A lone arginine stands on a strand of our target, in a binding site otherwise made largely of hydrophobic and acidic side chains. The target is a PspA-associated domain-containing protein from Sulfobacillus, possibly just one domain of it, and our binder is a nanobody.

Here is the target: MIVRILAEGQYDVDGATLDAIHRLDDEVMQAIMNNDAGRFHTLYGKLVALARTGRRIEPHEFAESDIILPAADTSLAEAKKLFSGTID

And here is the starting binder: EVQLVESGGGLVQPGGSLRLSCAASGSISTPVYMAWYRQAPGKGRELVAGIFLDGDKEYADSVKGRFTISRDNAKNTLYLQMNSLRPEDTAVYYCAFTYYGGLGIRPYHYWGQGTLVTVSS

Structure prediction before any mutation:
């Protein structure tokens, strides 16, 4: 499973790591909905750190991303625009 | 609802050029990824080129150096400049915009209806 972190690169993560990322994602979304910047930064930092445990994909390898993460330094305000802007 | 409309397809001779456009409407958020895919008769859909929110670009090996992906965020429009076209580039070209779907980082994709590119003498 290929995870891209914007402004950083791509990592190949296994199924267990991906499951842990999705569990943290649920908590990150709750922090965003609650407008809790401190909790957001802590949880998103952990989520990004999990993705980084994967095998780094070199920039000239062709690999389509399965998941695209906002940049590691994304603010709560930026995250709200990215995740709260429903397509509907 | 996001709606994507491709344009710019057509018939062109080998070695020619075309510029595809994809206009998005109905979204107030910025997509995290915008891409062109193509599907030749009897084949699966394949990625041609993609551009990420941070500006990084990806190209399939078969089109590197010939195709250029670009975007105009103010117009919510994606472009593909196709130069040095070959018969094997003949396909229906689709644009796709990727957003977060309100359930976190899981991607949500919108697709256009496609525009036909035919490269033939």
């Amino acid at each position: 499973m290929i995870v891209r972190i914007l402004a950083e690169g791509q990592y190949d993560v296994d199924g267990a790591t991906l499951d842990a990322i999705h569990r943290l994602d649920d908590e990150v979304m709750q922090a965003i909905m609650n407008n809790d910047a401190g909790r957001f930064h802590t949880l998103y930092g952990k989520l990004v750190a999990l993705a980084r445990t994967g095998r780094r994909i070199e920039p000239h390898e062709f690999a389509e991303s399965d998941i695209i993460l906002p940049a590691a330094d994304t603010s709560l305000a930026e995250a709200k625009k990215l995740f709260s802007g429903t397509i509907d | 609802e996001v709606q994507l409309v491709e344009s710019g397809g057509g018939l062109v001779q080998p070695g020619g050029s075309l510029r595809l456009s994809c206009a998005a409407s109905g979204s107030i958020s910025t997509p995290v990824y915008m891409a062109w895919y193509r599907q030749a008769p009897g084949k699966g859909r394949e990625l041609v080129a993609g551009i990420f929110l941070d500006g990084d670009k990806e190209y399939a090996d078969s089109v590197k150096g010939r195709f250029t992906i670009s975007r105009d965020n103010a117009k919510n429009t994606l472009y593909l400049q196709m130069n040095s076209l070959r018969p094997e580039d003949t396909a229906v070209y689709y644009c796709a915009f990727t957003y977060y779907g309100g359930l976190g980082i899981r991607p949500y994709h919108y697709w256009g209806q496609g525009t036909l590119v035919t490269v033939s003498s």

Every structure and effect you'll meet comes from a computer prediction, and none from measurement. Numbering runs sequentially along each chain, with no antibody scheme.

At the outset, the binder's CDR2 loop faces that arginine, the target's R4, and nearby L6. CDR3 reaches across the target's I68 to the helical residues D25 and F83. Each trial mutates the best design so far, which I'll call the reference.

## Trial 1

If I had to sum up the prediction for F52M/R106H in two words, they'd be much worse. In the reference, CDR2's F52 rests against the target's R4, L6 and I68, and CDR3's R106 against its H22. The variant has no reliable pose. Flexible methionine may be a poor substitute for a flat ring, but we can't separate the mutations.

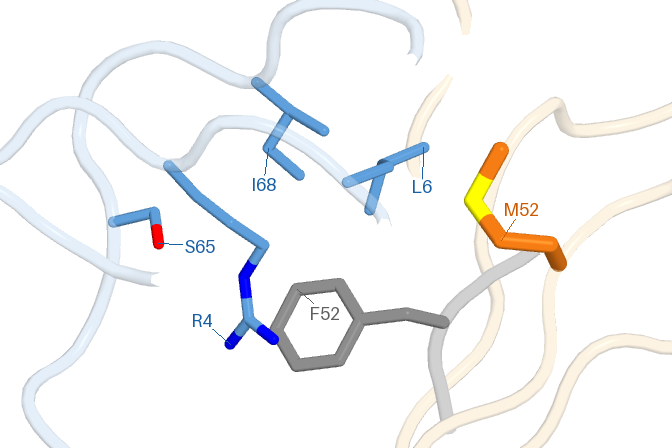
F52M beside the target's R4, L6 and I68, with the old side chain gray, the new one orange and target residues blue. Here and below, any dashes link polar atoms that lie close in one sampled model; the text follows the consensus of the predictions, so the two can differ.

## Trial 2

F52Y/G101S versus the reference: stronger predicted binding. Tyrosine keeps the ring's packing and adds hydrogen bonds to the target's R4 and S65. CDR3 position 101 makes no lasting contact either way, so the new hydroxyl at 52 is the likelier cause. We carry both mutations forward.

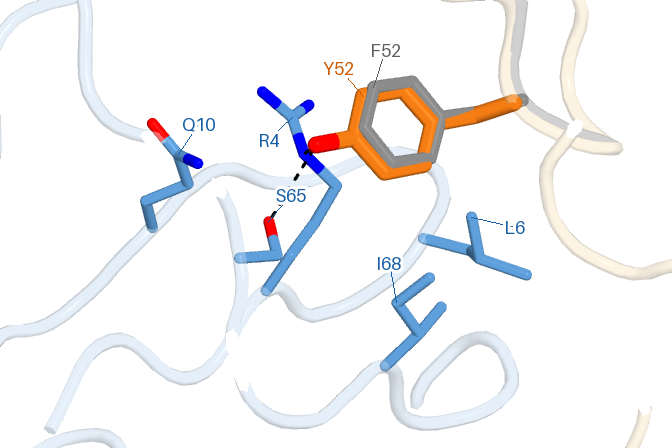
F52Y with the target's R4, L6, S65 and I68.

## Trial 3

If the binder takes on I28V/S29F/L53D/P107M, its engagement is predicted to be impaired. In CDR1, position 28 stays off the target, while F29 settles against the target's G85 and T86. CDR3's M107 reaches the target's I67 and I68. But D53 nearly abandons the target's L6, and the binder's R106 leaves H22. Putting a charge beside leucine may outweigh the new packing.

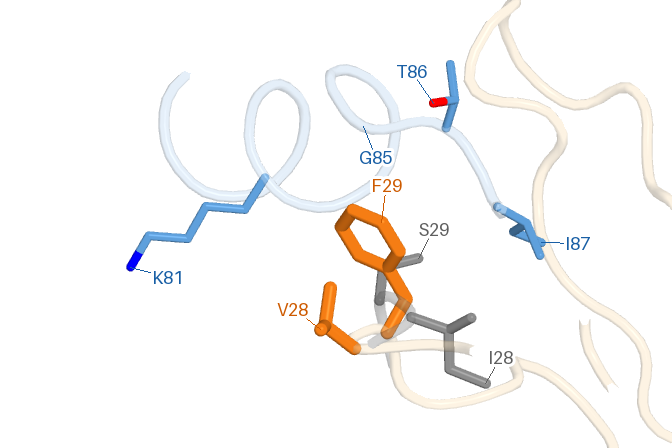
S29F and I28V, shown with the target's G85, T86 and I87.

## Trial 4

Predicted binding after T98G/Y108W is far worse than that of the reference. In CDR3, position 98 has no steady contact before or after, and 108 loses only a brush with the target's I87. The binder's P107 gains I68 while R106 loses H22. These changes hardly explain the drop; perhaps glycine loosens the loop's base.

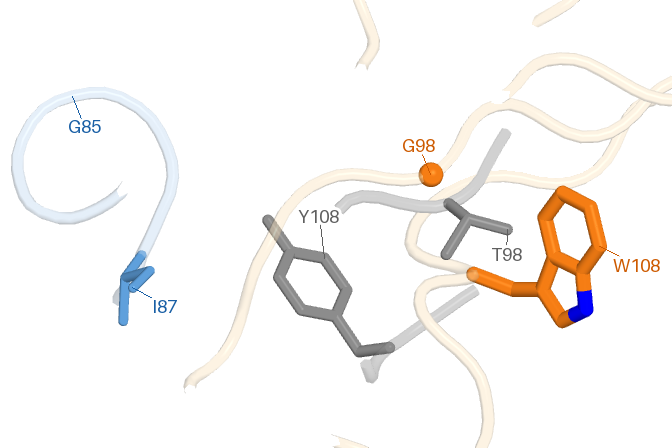
Y108W and T98G, shown with the target's G85 and I87.

## Trial 5

Introducing I28V/S29R/Y52H/D56R sharply lowers predicted affinity. No convincing pose emerges. The CDR1 positions had little contact to lose, but CDR2's Y52 and D56 both held the target's R4, the latter through a salt bridge. Arginine at 56 would face a like charge, a plausible source of trouble.

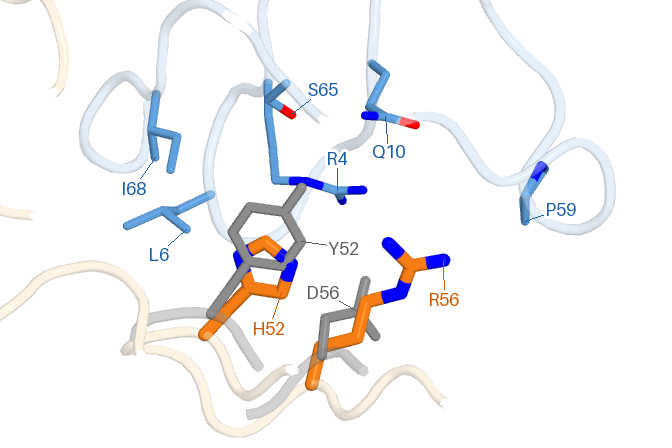
Y52H and D56R near the target's R4, L6, S65 and I68.

## Trial 6

My summary of S29R/Y100L would be much worse, as modelled. The binder's R29 now lies against the target's S84. In CDR3, L100 keeps tyrosine's contacts with the target's P70, L82 and F83, but loses both the packing on I68 and the hydrogen bond to its backbone. That suggests hydrophobic bulk alone is insufficient here, though R29 may share the blame.

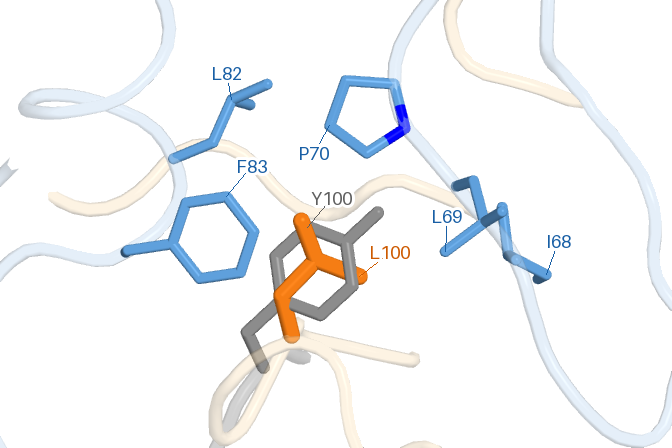
Y100L among the target's I68, P70, L82 and F83.

## Trial 7

S29R/Y52S/G102I/Y110S against the reference: far weaker, by prediction. There is no trustworthy pose to inspect. Serine removes the ring at 52, and isoleucine adds bulk where CDR3's G102 grazed the target's M29 and F83. Either could matter, while positions 29 and 110 had only glancing contacts.

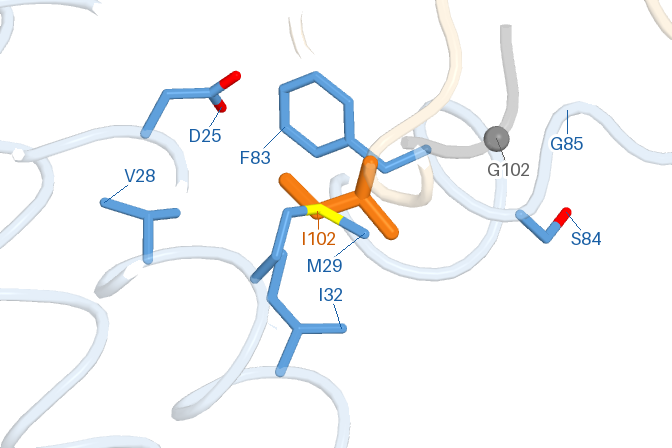
G102I laid onto the earlier design's pose, near the target's M29 and F83.

## Trial 8

With E58Q/G102S, the binder's engagement is expected to be roughly preserved. CDR2 position 58 gives up its salt bridge to the target's R4 and leans on F62. Meanwhile, the backbone of S102 hydrogen-bonds to that of the target's F83 and G85. Loss and gain may cancel, or both may be minor. The reference stays.

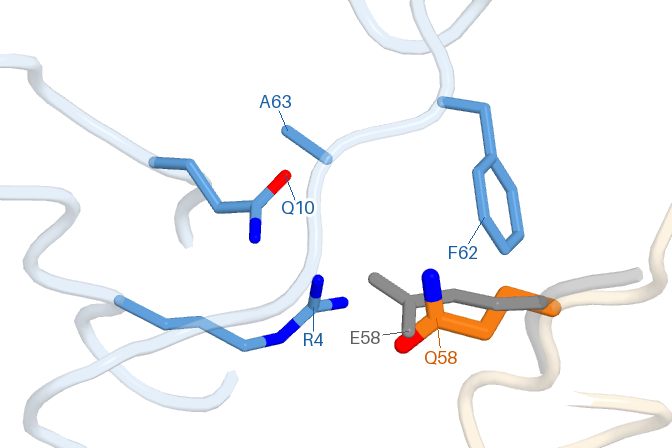
E58Q with the target's R4 and F62.

## Trial 9

Modelled binding after L53I/R106L falls below that of the reference. The binder's residue 53 still meets the target's L6, and 106 still meets H22, so the contacts offer no explanation. Isoleucine's different branching or the lost charge could be responsible.

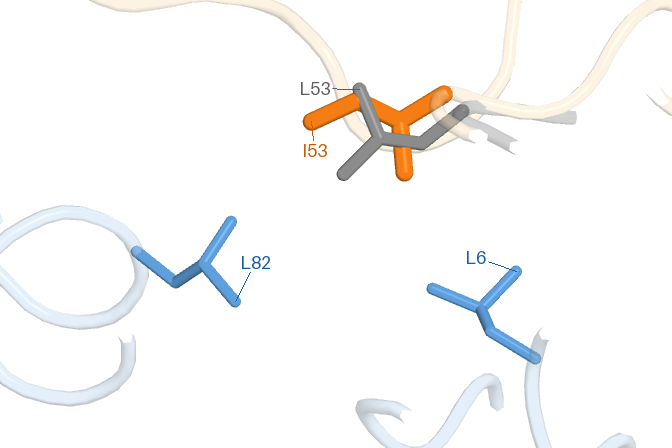
L53I beside the target's L6 and L82.

## Trial 10

Introducing S29N/E58Y/G104M/Y108W greatly reduces computed affinity. N29 hydrogen-bonds to the backbone of the target's G85, Y58 trades the R4 salt bridge for packing on F62, and W108 loses touch with I87. CDR3's M104, replacing a lightly touching glycine, bonds through its backbone to the target's D25 and presses against D25, Y44, L69 and F83.

The pose shifts, too. The binder's Y33 gains the target's E64 and Y52 bonds to the S65 backbone, but Y52 leaves L6, and I105 leaves L69 and F83. Methionine may be displacing its own neighbor.

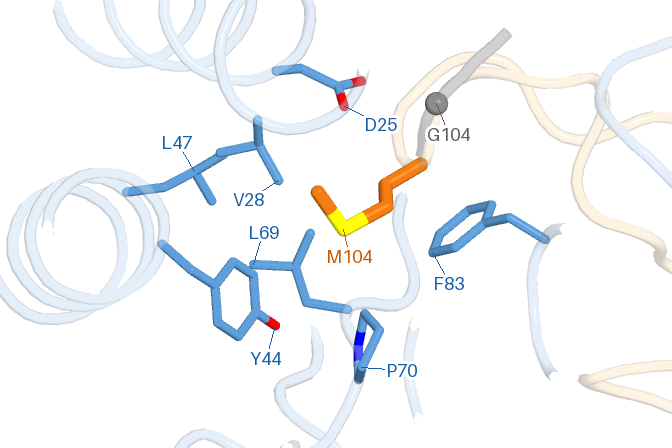
G104M among the target's D25, Y44, L69 and F83.

## Trial 11

In a word, the prediction for M34T/G104S/P107L/Y108W is better. S104 hydrogen-bonds to the target's D25. L107 lies against the target's I67 and I68, where proline only skimmed D66. The binder's unchanged L103 also gains packing on M29, M33 and F83.

Neither CDR1's T34 nor W108 makes steady contact. I'd infer that 104 and 107 help seat CDR3, with a hydroxyl for the acid and a leucine for the isoleucines, but nothing isolates them. All four mutations enter the reference.

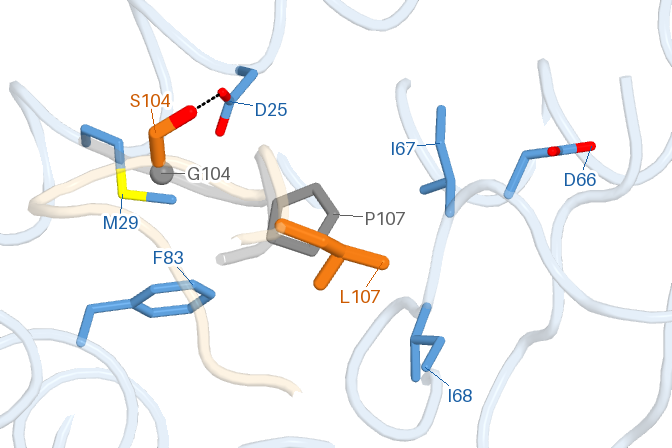
G104S and P107L with the target's D25, I67 and I68.

## Trial 12

L53F/D54L versus the new reference: weaker in the model. F53 keeps the target's L6 and reaches L82. However, CDR2's D54 packed on L6 and hydrogen-bonded to the backbone of the target's A7; leucine loses the bond and most of the packing. The binder's D56 also loses its bridge to R4, although framework Y37 gains E64. The lost polar contacts probably outweigh the extra packing.

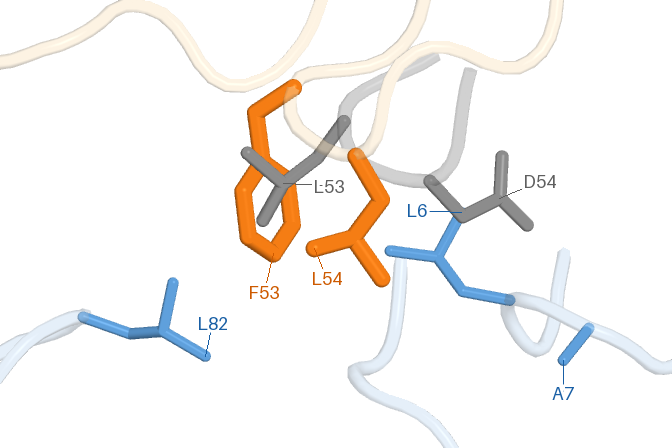
L53F and D54L near the target's L6, A7 and L82.

## Trial 13

If the binder takes on V32I/L53K/L103G/S104P, its predicted engagement is badly impaired. CDR1 position 32 loses a faint contact with the target's I68, and K53 leaves L6, merely grazing L82. Glycine at 103 gives up the packing on the target's M29, M33 and F83. P104 rests on D25, M29 and F83 but lacks serine's hydrogen bond. The pose moves, and the binder's I105 again leaves L69 and F83, so damage in both loops seems likely.

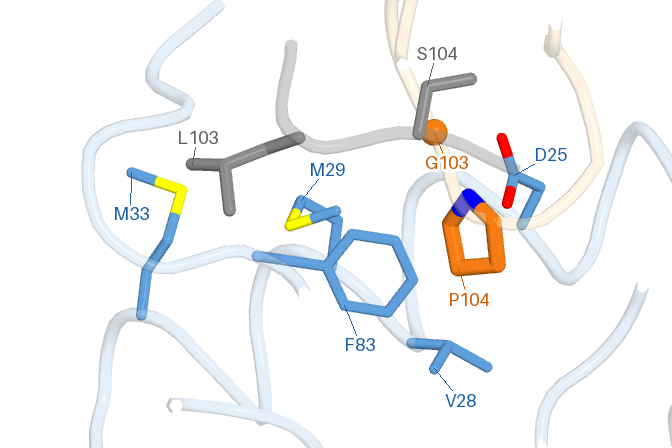
S104P and L103G near the target's D25, M29, M33 and F83.

## Trial 14

Binding after D56S/L107D is expected to be worse than the reference's. S56 scarcely reaches the target's R4, so the salt bridge is gone. D107 leaves the target's I67 and I68 and brushes D66, another acid. Each mutation removes a chemically well-matched contact, and either could explain the decline.

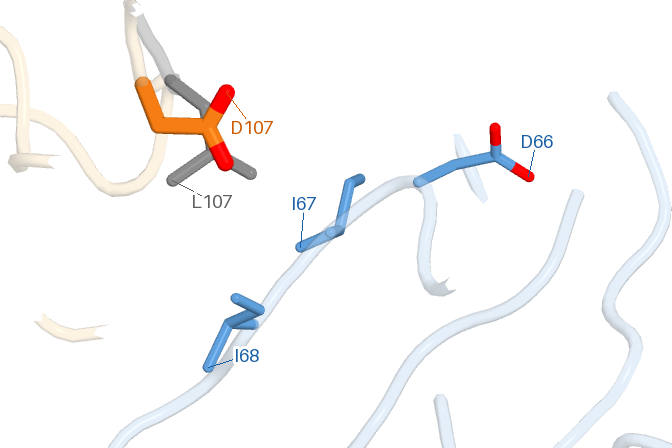
L107D with the target's D66, I67 and I68.

## Trial 15

Introducing V32I/D54L/G102W/L107F lowers predicted affinity steeply. The complex has no dependable pose. Position 32 had little contact, but leucine cannot replace D54's side-chain hydrogen bonding. Large rings at 102, near the target's F83, and at 107, over its I67 and I68, may also crowd CDR3.

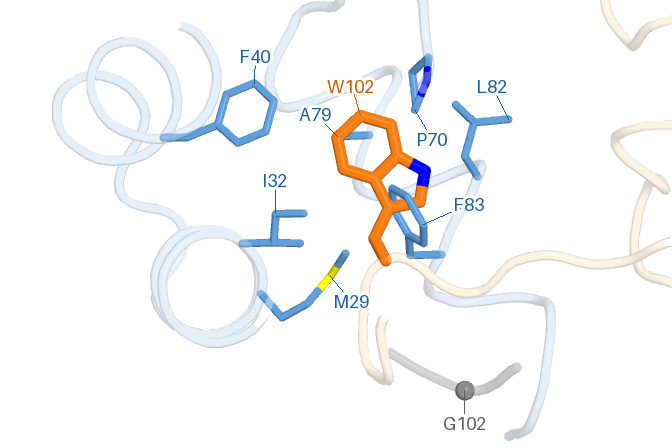
G102W laid onto the earlier design's pose, near the target's M29, L82 and F83.

## Trial 16

I'd sum up S29E/Y52R/Y59W/S104L as much worse, computationally. Again the pose is unresolved. The binder's 29 and 59 only skimmed the target, so I suspect the other two: R52 brings positive charge toward the target's R4, and L104 has no hydroxyl for its D25.

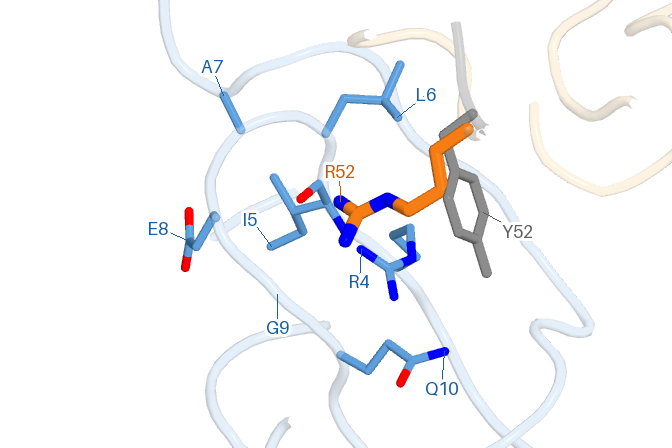
Y52R laid onto the earlier design's pose, near the target's R4, L6 and Q10.

## Trial 17

I28N/Y33F/Y52N/L53G compared with the reference: weaker predicted binding. Position 28 remains out of contact, and CDR1's F33 covers the target's I68 as tyrosine did. N52 still touches and hydrogen-bonds to the target's R4, but loses S65, L6 and I68, while G53 retains little of L6. The binder's Y37 gains E64, but D56 loses its salt bridge. Apparently a bond to the arginine cannot make up for all that.

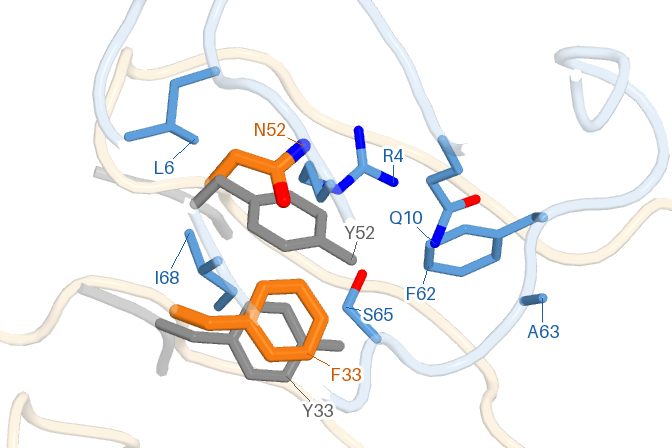
Y52N and Y33F with the target's R4, L6, S65 and I68.

## Trial 18

With Y100P/S104R, engagement is predicted to suffer severely. No credible pose remains. Proline removes the ring that spanned the target's I68, P70 and F83, along with its hydrogen bond. Arginine could in principle pair with the target's D25, but may be too long for serine's place.

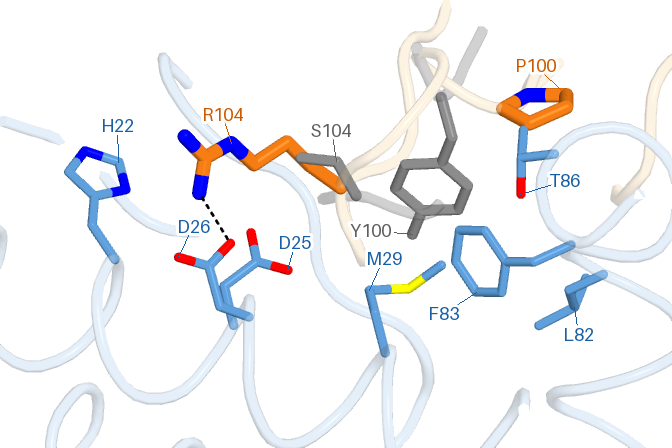
Y100P and S104R near the target's D25, L82 and F83.

## What this target wants

The best design overall comes from trial 11 and carries M34T/F52Y/G101S/G104S/P107L/Y108W. It has a confidently modelled interface and is predicted to bind far better than the start.

Here is its sequence: EVQLVESGGGLVQPGGSLRLSCAASGSISTPVYTAWYRQAPGKGRELVAGIYLDGDKEYADSVKGRFTISRDNAKNTLYLQMNSLRPEDTAVYYCAFTYYSGLSIRLWHYWGQGTLVTVSS

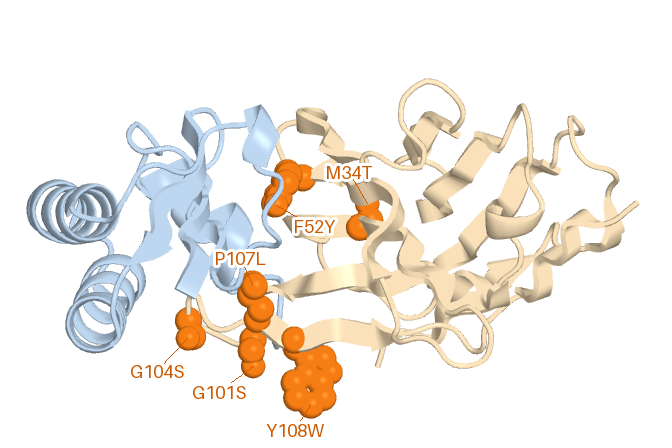
The whole final complex, with the target pale blue, the binder pale orange and side chains that differ from the start as orange spheres.

Around the target's R4, the predictions favor tyrosine at binder position 52, with a ring for packing and a hydroxyl for R4 and S65. They favor keeping L53 against L6, D54 at the A7 backbone, and D56 paired with R4. The binder's E58 also bridges to R4 but looks more negotiable. Framework Y37 and L47 extend the interface to the target's E64 and F62.

Around the target's I68, they favor Y100 with its hydrogen bond to the backbone, supported by Y33 and hydrophobic L107. At the helices, they favor a small polar S104 for D25, flanked by L103 on M29, M33 and F83, and I105 on D25, L69 and F83.

They discourage positive charge facing R4, charge at 53 or 107, losing the rings at 52 and 100, and bulky residues at 102 or 104. Since every trial combines mutations, these preferences are inferences. Across them, new contacts seldom make up for losing the well-matched ones already in place.